Design review of a minibinder against a SnoaL-like domain-containing protein

Target sequence: MTLLLPLEDRLALQDLIADYSWALDTGDVDALVACFTPDARMVEEVFEDPDIWEGHEGIRGIAEHYRNAPGFPGRQHHVTQIQFRPQDDGSVKMRAFAFVTECDGEPPYVLRFTGWYDDHAVKCEDERWRFHRRTVRLWDGEILKNFPGKGEWVPRKRPESLVIDR

Starting binder sequence: SKKSNGSFLTFEEMKSLARLAYSAASGGKETIDVSKMEMSELMRLAMESLKQADPEVIIELDNGIKKTAKDFLEVLEYQPPV

All structures and binding effects described here are computed, not measured.

The first step, E74->G, is predicted to weaken binding. In the binder's third helix, E74 rests against target S161 and hydrogen bonds to it, whereas glycine only grazes target L162. Losing the hold on S161 is the likely cost. The starting design remains the parent, the best design so far, on which the next swap is made.

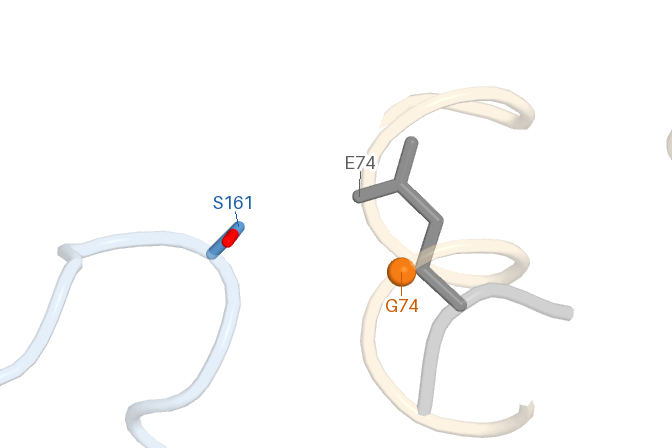
E74->G beside target S161, with the old side chain in gray, the new residue in orange and the target in blue. In every panel, a dashed line is a polar contact in that particular model; a bond that most other predictions lack is treated as absent in the text.

S40->E, in the second helix, leaves predicted binding about the same. Serine only brushes target E64, R67 and N68, while glutamate settles against N68. The closer contact brings no clear benefit, and the swap is dropped.

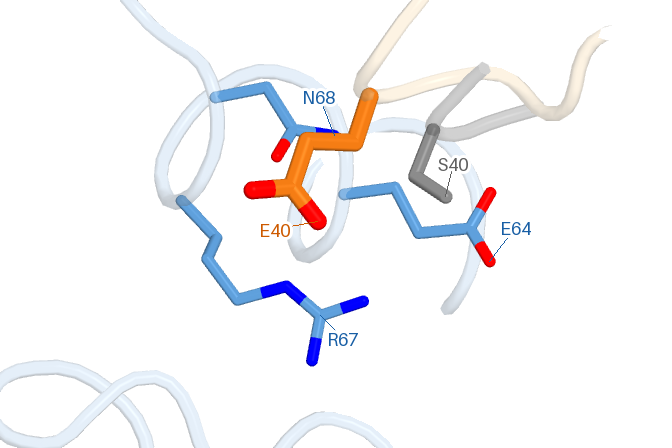
S40->E with target E64, R67 and N68.

With L76->A, in the third helix, the modelled interaction is essentially unchanged. Leucine makes only glancing contact with target H65, A69 and P70, and alanine with H65, so there seems to be little to lose here. The parent stays.

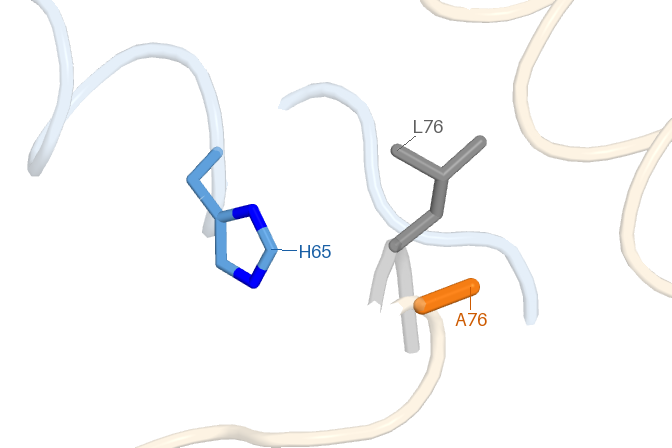
L76->A next to target H65.

E13->Y gives a far poorer predicted binder. From the first helix, E13 forms a salt bridge with target R166. Neutral tyrosine cannot replace that pairing and only skims target I164, which suggests that the negative charge matters. E13 is retained.

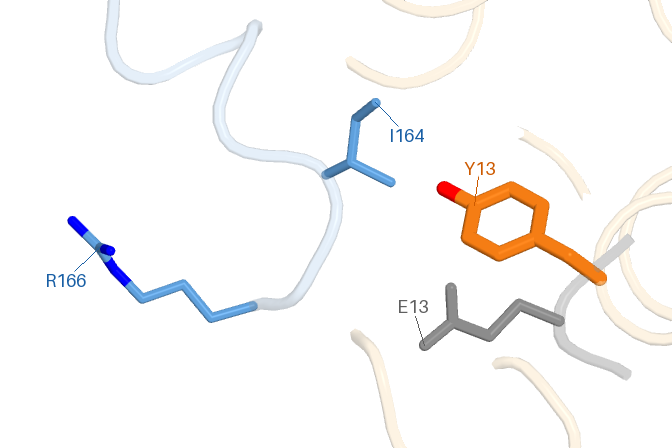
E13->Y with target I164 and R166.

G6->H, in the binder's N-terminal loop, is expected to help. Glycine hardly reaches target D51 and I52, but histidine lies against target D51 and W53. A ring that is both aromatic and polar plausibly suits a spot between a carboxylate and an indole. Nearby, binder K2 and S4 also pick up contact with target E54. This design becomes the parent.

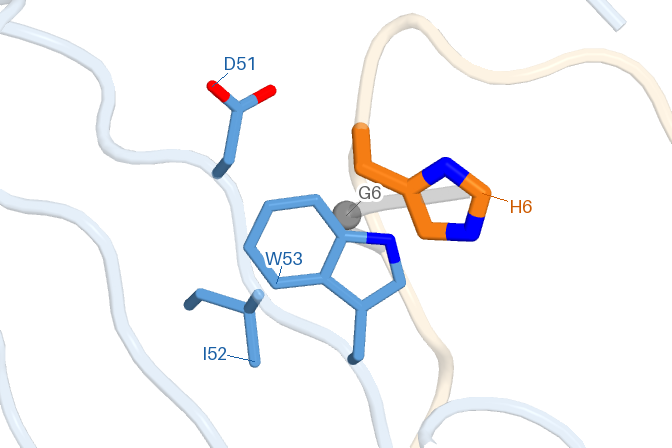
G6->H with target D51, I52 and W53.

The modelled interaction gets stronger with K2->N + S4->E + M43->W. Binder K2 touches target E54 but sits near the like charge of target R41, and asparagine has no lasting contact with either. Binder E4 trades serine's hydrogen bond to the target E54 backbone for packing against target W53 and E54. In the second helix, methionine touches target N68, A69 and P70, while tryptophan covers target H65, N68 and A69. Less repulsion and broader packing may both contribute, but this step cannot separate them. All three swaps pass into the new parent.

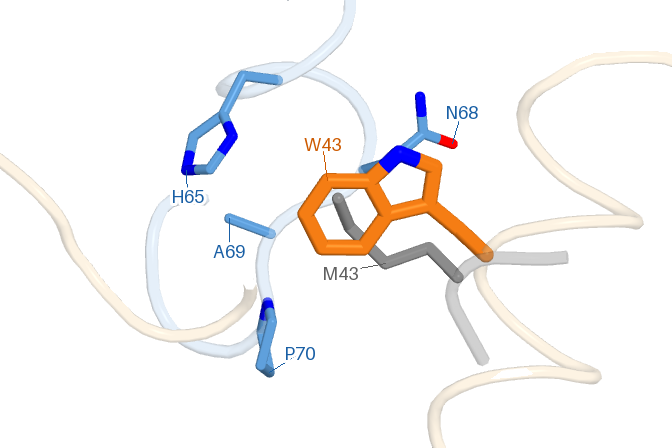
M43->W with target H65, N68, A69 and P70.

W43->L is expected to hurt. Leucine still meets target N68 and A69 but no longer rests on target H65, and binder F8 and P80 lose contact with target Y66. The broad indole probably spans this patch better than leucine can, and W43 stays.

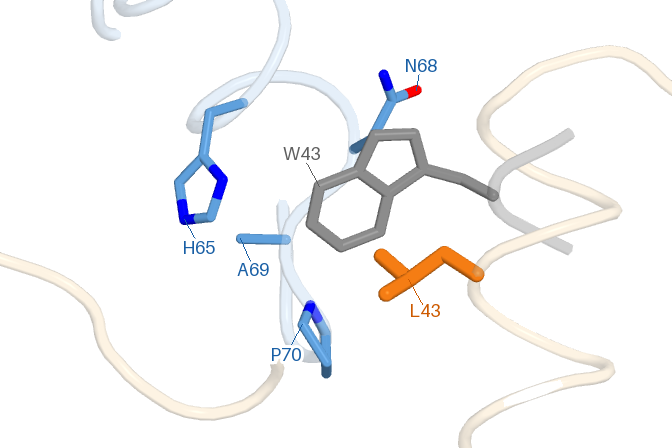
W43->L with target H65, N68, A69 and P70.

H6->R + F8->L + V82->I makes a poorer predicted binder. Arginine gives up histidine's packing against target D51 and W53 for contacts that include a salt bridge with target D49. Binder L8 keeps most of phenylalanine's neighbours but loses target Y66. At the binder's C-terminus, isoleucine adds contact with target M42, W53 and I62 but loses valine's backbone hydrogen bond to target E44. No single swap can be blamed, and none is kept.

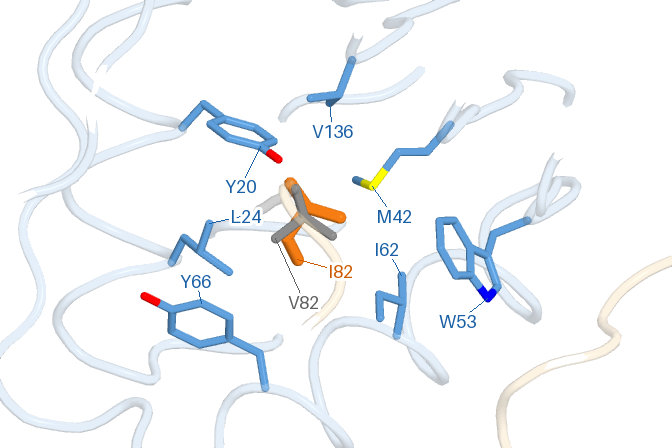
V82->I among target Y20, L24, M42, W53, I62, Y66 and V136.

S7->T, in the N-terminal loop, is predicted to weaken binding. Serine and threonine both hydrogen bond to target R158 and the backbone of target L162, so their own contacts do not explain the result. The extra methyl may shift the loop, since binder N5 loses its hydrogen bond to the target P50 backbone. The parent keeps serine.

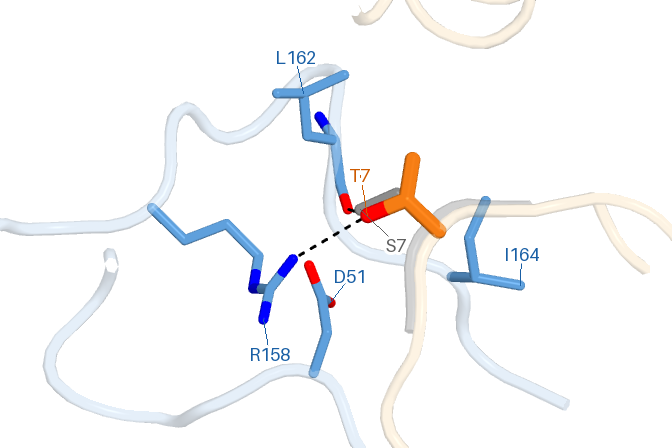
S7->T with target D51, R158, L162 and I164.

With Y78->A, in the C-terminal loop, the modelled interaction gets much weaker. Alanine preserves the backbone hydrogen bond to target H65 and the contact with target L162, but cannot reach target F47 as tyrosine does. That points to the aromatic contact as an important one. The swap is discarded.

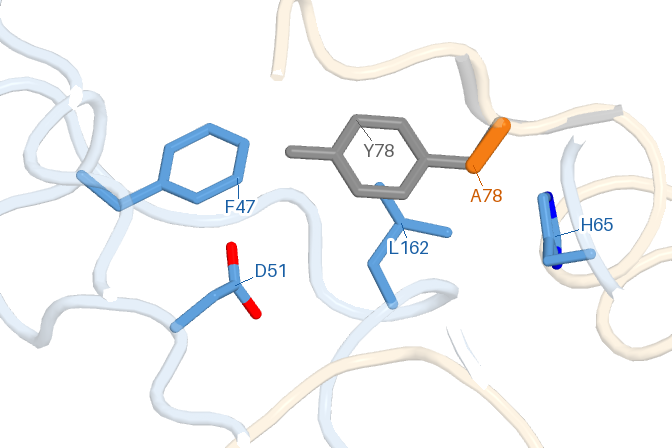
Y78->A with target F47, D51, H65 and L162.

N2->Y + H6->F + M39->Y is expected to hurt badly. Binder position 2 has no stable contact either way. Phenylalanine at position 6 only brushes the target, losing histidine's seat on target D51 and W53, and binder E4 and N5 lose contacts too. In the second helix, Y39 keeps methionine's contact with target E64 and adds target N68. A loosened N-terminal loop is a plausible cause, though the swaps are not separated. The parent stands.

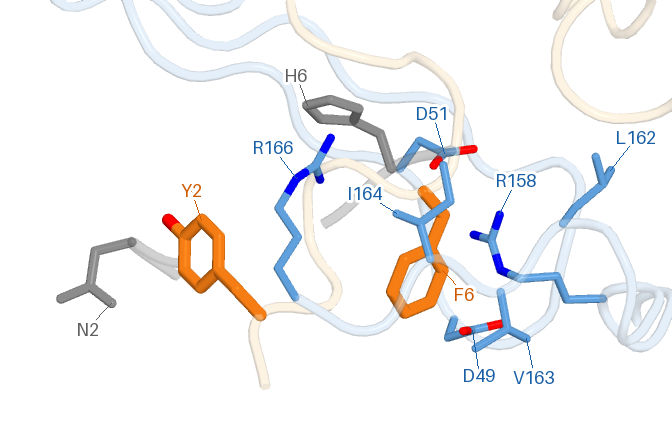
H6->F and N2->Y, with target residues including D51, R158, L162 and I164.

P81->V yields a poorer predicted binder. Near the binder's C-terminus, proline nestles against target E44, V46 and F113. Valine keeps the backbone hydrogen bond to target H77 and adds one to target E44, but loses V46. Proline's shape and rigidity may both be useful here, and it is retained.

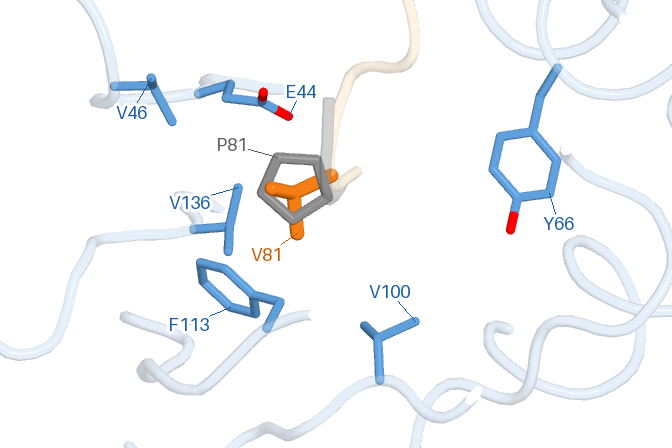
P81->V among target E44, V46, Y66, V100, F113 and V136.

Y78->Q is predicted to weaken binding sharply. Like alanine, glutamine holds on to target H65 and L162 and loses target F47. A longer polar side chain is apparently no substitute for the ring, so Y78 stays.

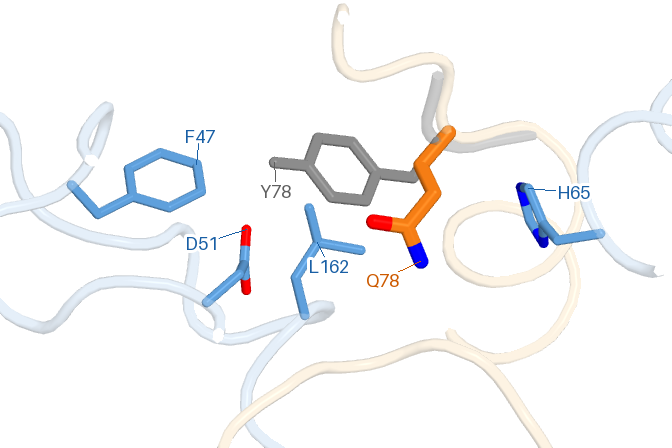
Y78->Q with target F47, D51, H65 and L162.

The step K67->N + L76->F + Q79->E produces a much poorer predicted binder. In the second strand, lysine hydrogen bonds to the backbone of target S161 and V163, which the shorter asparagine scarcely reaches. Binder position 76 remains marginal. In the C-terminal loop, glutamate forms a salt bridge with target R75 but gives up glutamine's packing against target Y66, F72 and R75 and its hydrogen bond to the target P70 backbone. Either set of losses could outweigh the new charge pair. The parent is unchanged.

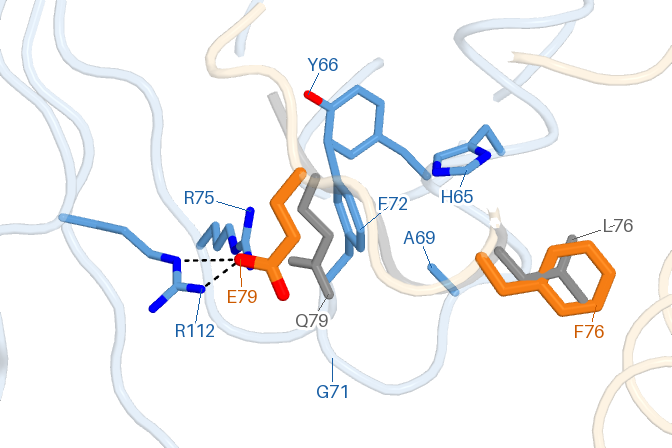
Q79->E and L76->F, with target residues including H65, Y66, F72 and R75.

The modelled interaction gets weaker with N5->I + E13->D + V82->S. In the N-terminal loop, isoleucine keeps the backbone pairing with target I52 but cannot make asparagine's hydrogen bond to the target P50 backbone. Binder D13 preserves the salt bridge with target R166. Binder S82 gains a side-chain hydrogen bond to target E44 and loses valine's hydrophobic contact with target L24. The cost could lie with any of the swaps, and all are dropped.

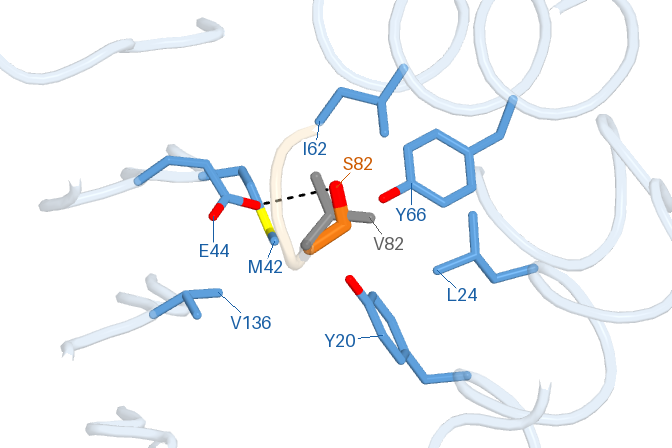
V82->S among target residues including Y20, L24, E44 and Y66.

H6->L is expected to hurt a great deal. Leucine only skims target D51 and W53, where histidine sits snugly. Binder E4 also comes away from target W53 and E54, and binder S7 loses its hydrogen bond to target R158. Histidine appears to position the surrounding loop in a way that hydrophobic bulk alone does not, and the parent keeps it.

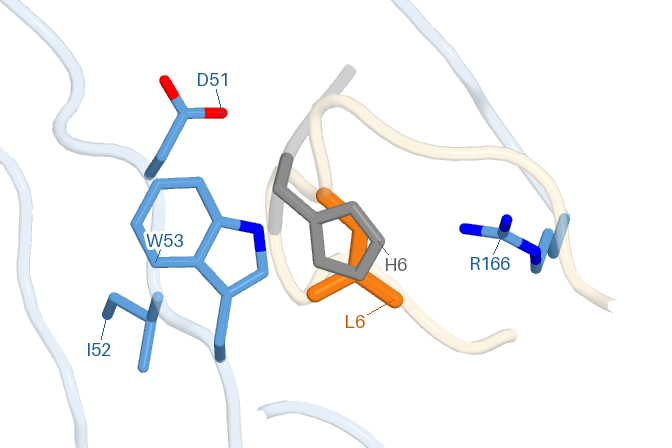
H6->L with target D51, I52, W53 and R166.

V75->T + E77->K + V82->I is predicted to weaken binding greatly. In the third helix, threonine exchanges valine's hydrophobic contact with target L162 for a hydrogen bond to the target S161 backbone, while binder position 77 makes no lasting contact with either charge. Binder I82 again touches more of its pocket and again loses the backbone hydrogen bond to target E44, hinting that it may be too large. The share of each swap is unknown, and none is carried forward.

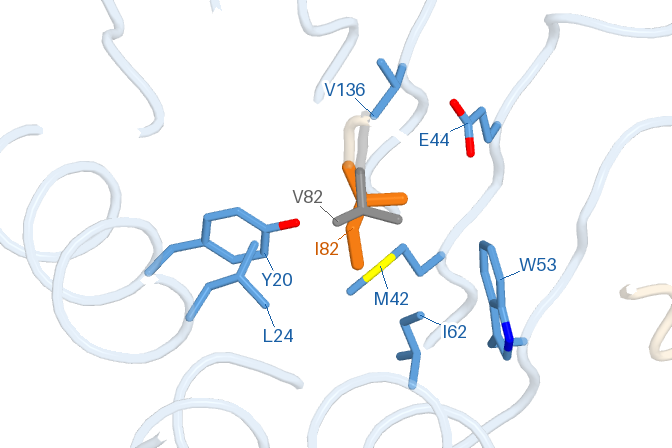
V82->I among target Y20, L24, M42, E44, W53, I62 and V136.

With I65->W + Q79->E + P80->K, the modelled interaction gets far weaker. In the second strand, tryptophan leaves isoleucine's partner, target I164, for target D165 and R166. Binder E79 forms salt bridges with target R75 and R112 but again loses target Y66, P70 and F72. Binder K80 keeps proline's contacts with target E44 and Y66 and extends to target D51 and W53. Meanwhile binder H6 loses target D51, and binder S7 loses contacts with target R158 and L162. Lysine may be crowding the N-terminal loop, though this step does not isolate it. The swaps are set aside.

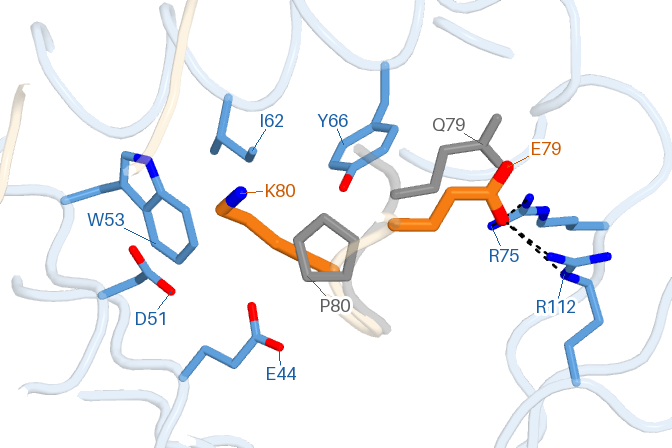
P80->K and Q79->E with target E44, D51, W53, I62, Y66, R75 and R112.

The best design overall carries K2->N + S4->E + G6->H + M43->W and is a far better predicted binder than the start.

Final sequence: SNKENHSFLTFEEMKSLARLAYSAASGGKETIDVSKMEMSELWRLAMESLKQADPEVIIELDNGIKKTAKDFLEVLEYQPPV

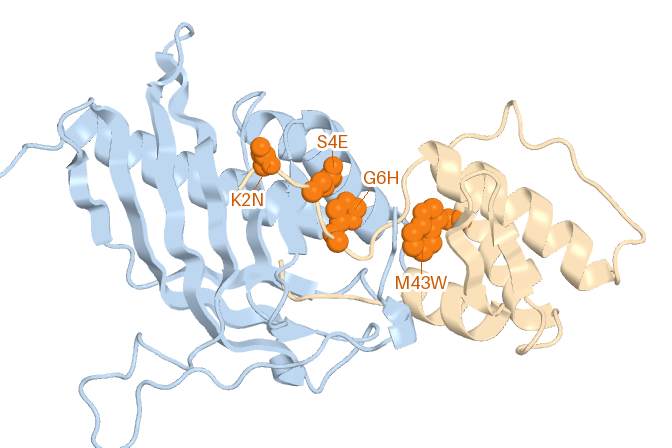
The whole final complex, with the target in pale blue, the binder in pale orange and the side chains that differ from the start as orange spheres.

The predictions favor a binder that seats both terminal loops closely on this target. In the N-terminal loop, they prefer histidine at position 6, against target D51 and W53, over glycine or leucine, and serine over threonine at position 7. In the C-terminal loop, they favor an aromatic tyrosine at 78 to reach target F47 and proline at 81 against target V46. The binder's helices do best with a negative charge at 13 for target R166, a broad tryptophan at 43 over target H65, N68 and A69, and glutamate at 74 to hydrogen bond with target S161. Binder F8, K67, V75, Q79, P80 and V82 also make contacts that look worth keeping, although they are changed only in combination with other swaps. Binder positions 40 and 76 tolerate the single swaps tried.

The predictions argue against removing the ring at binder position 78, putting a purely hydrophobic side chain at 6 or giving up the salt bridge at 13. They also give no support to trading an existing fit for new charge pairs or extra bulk: every design with R6, E79 or I82 gains contacts and is still a poorer predicted binder than its parent.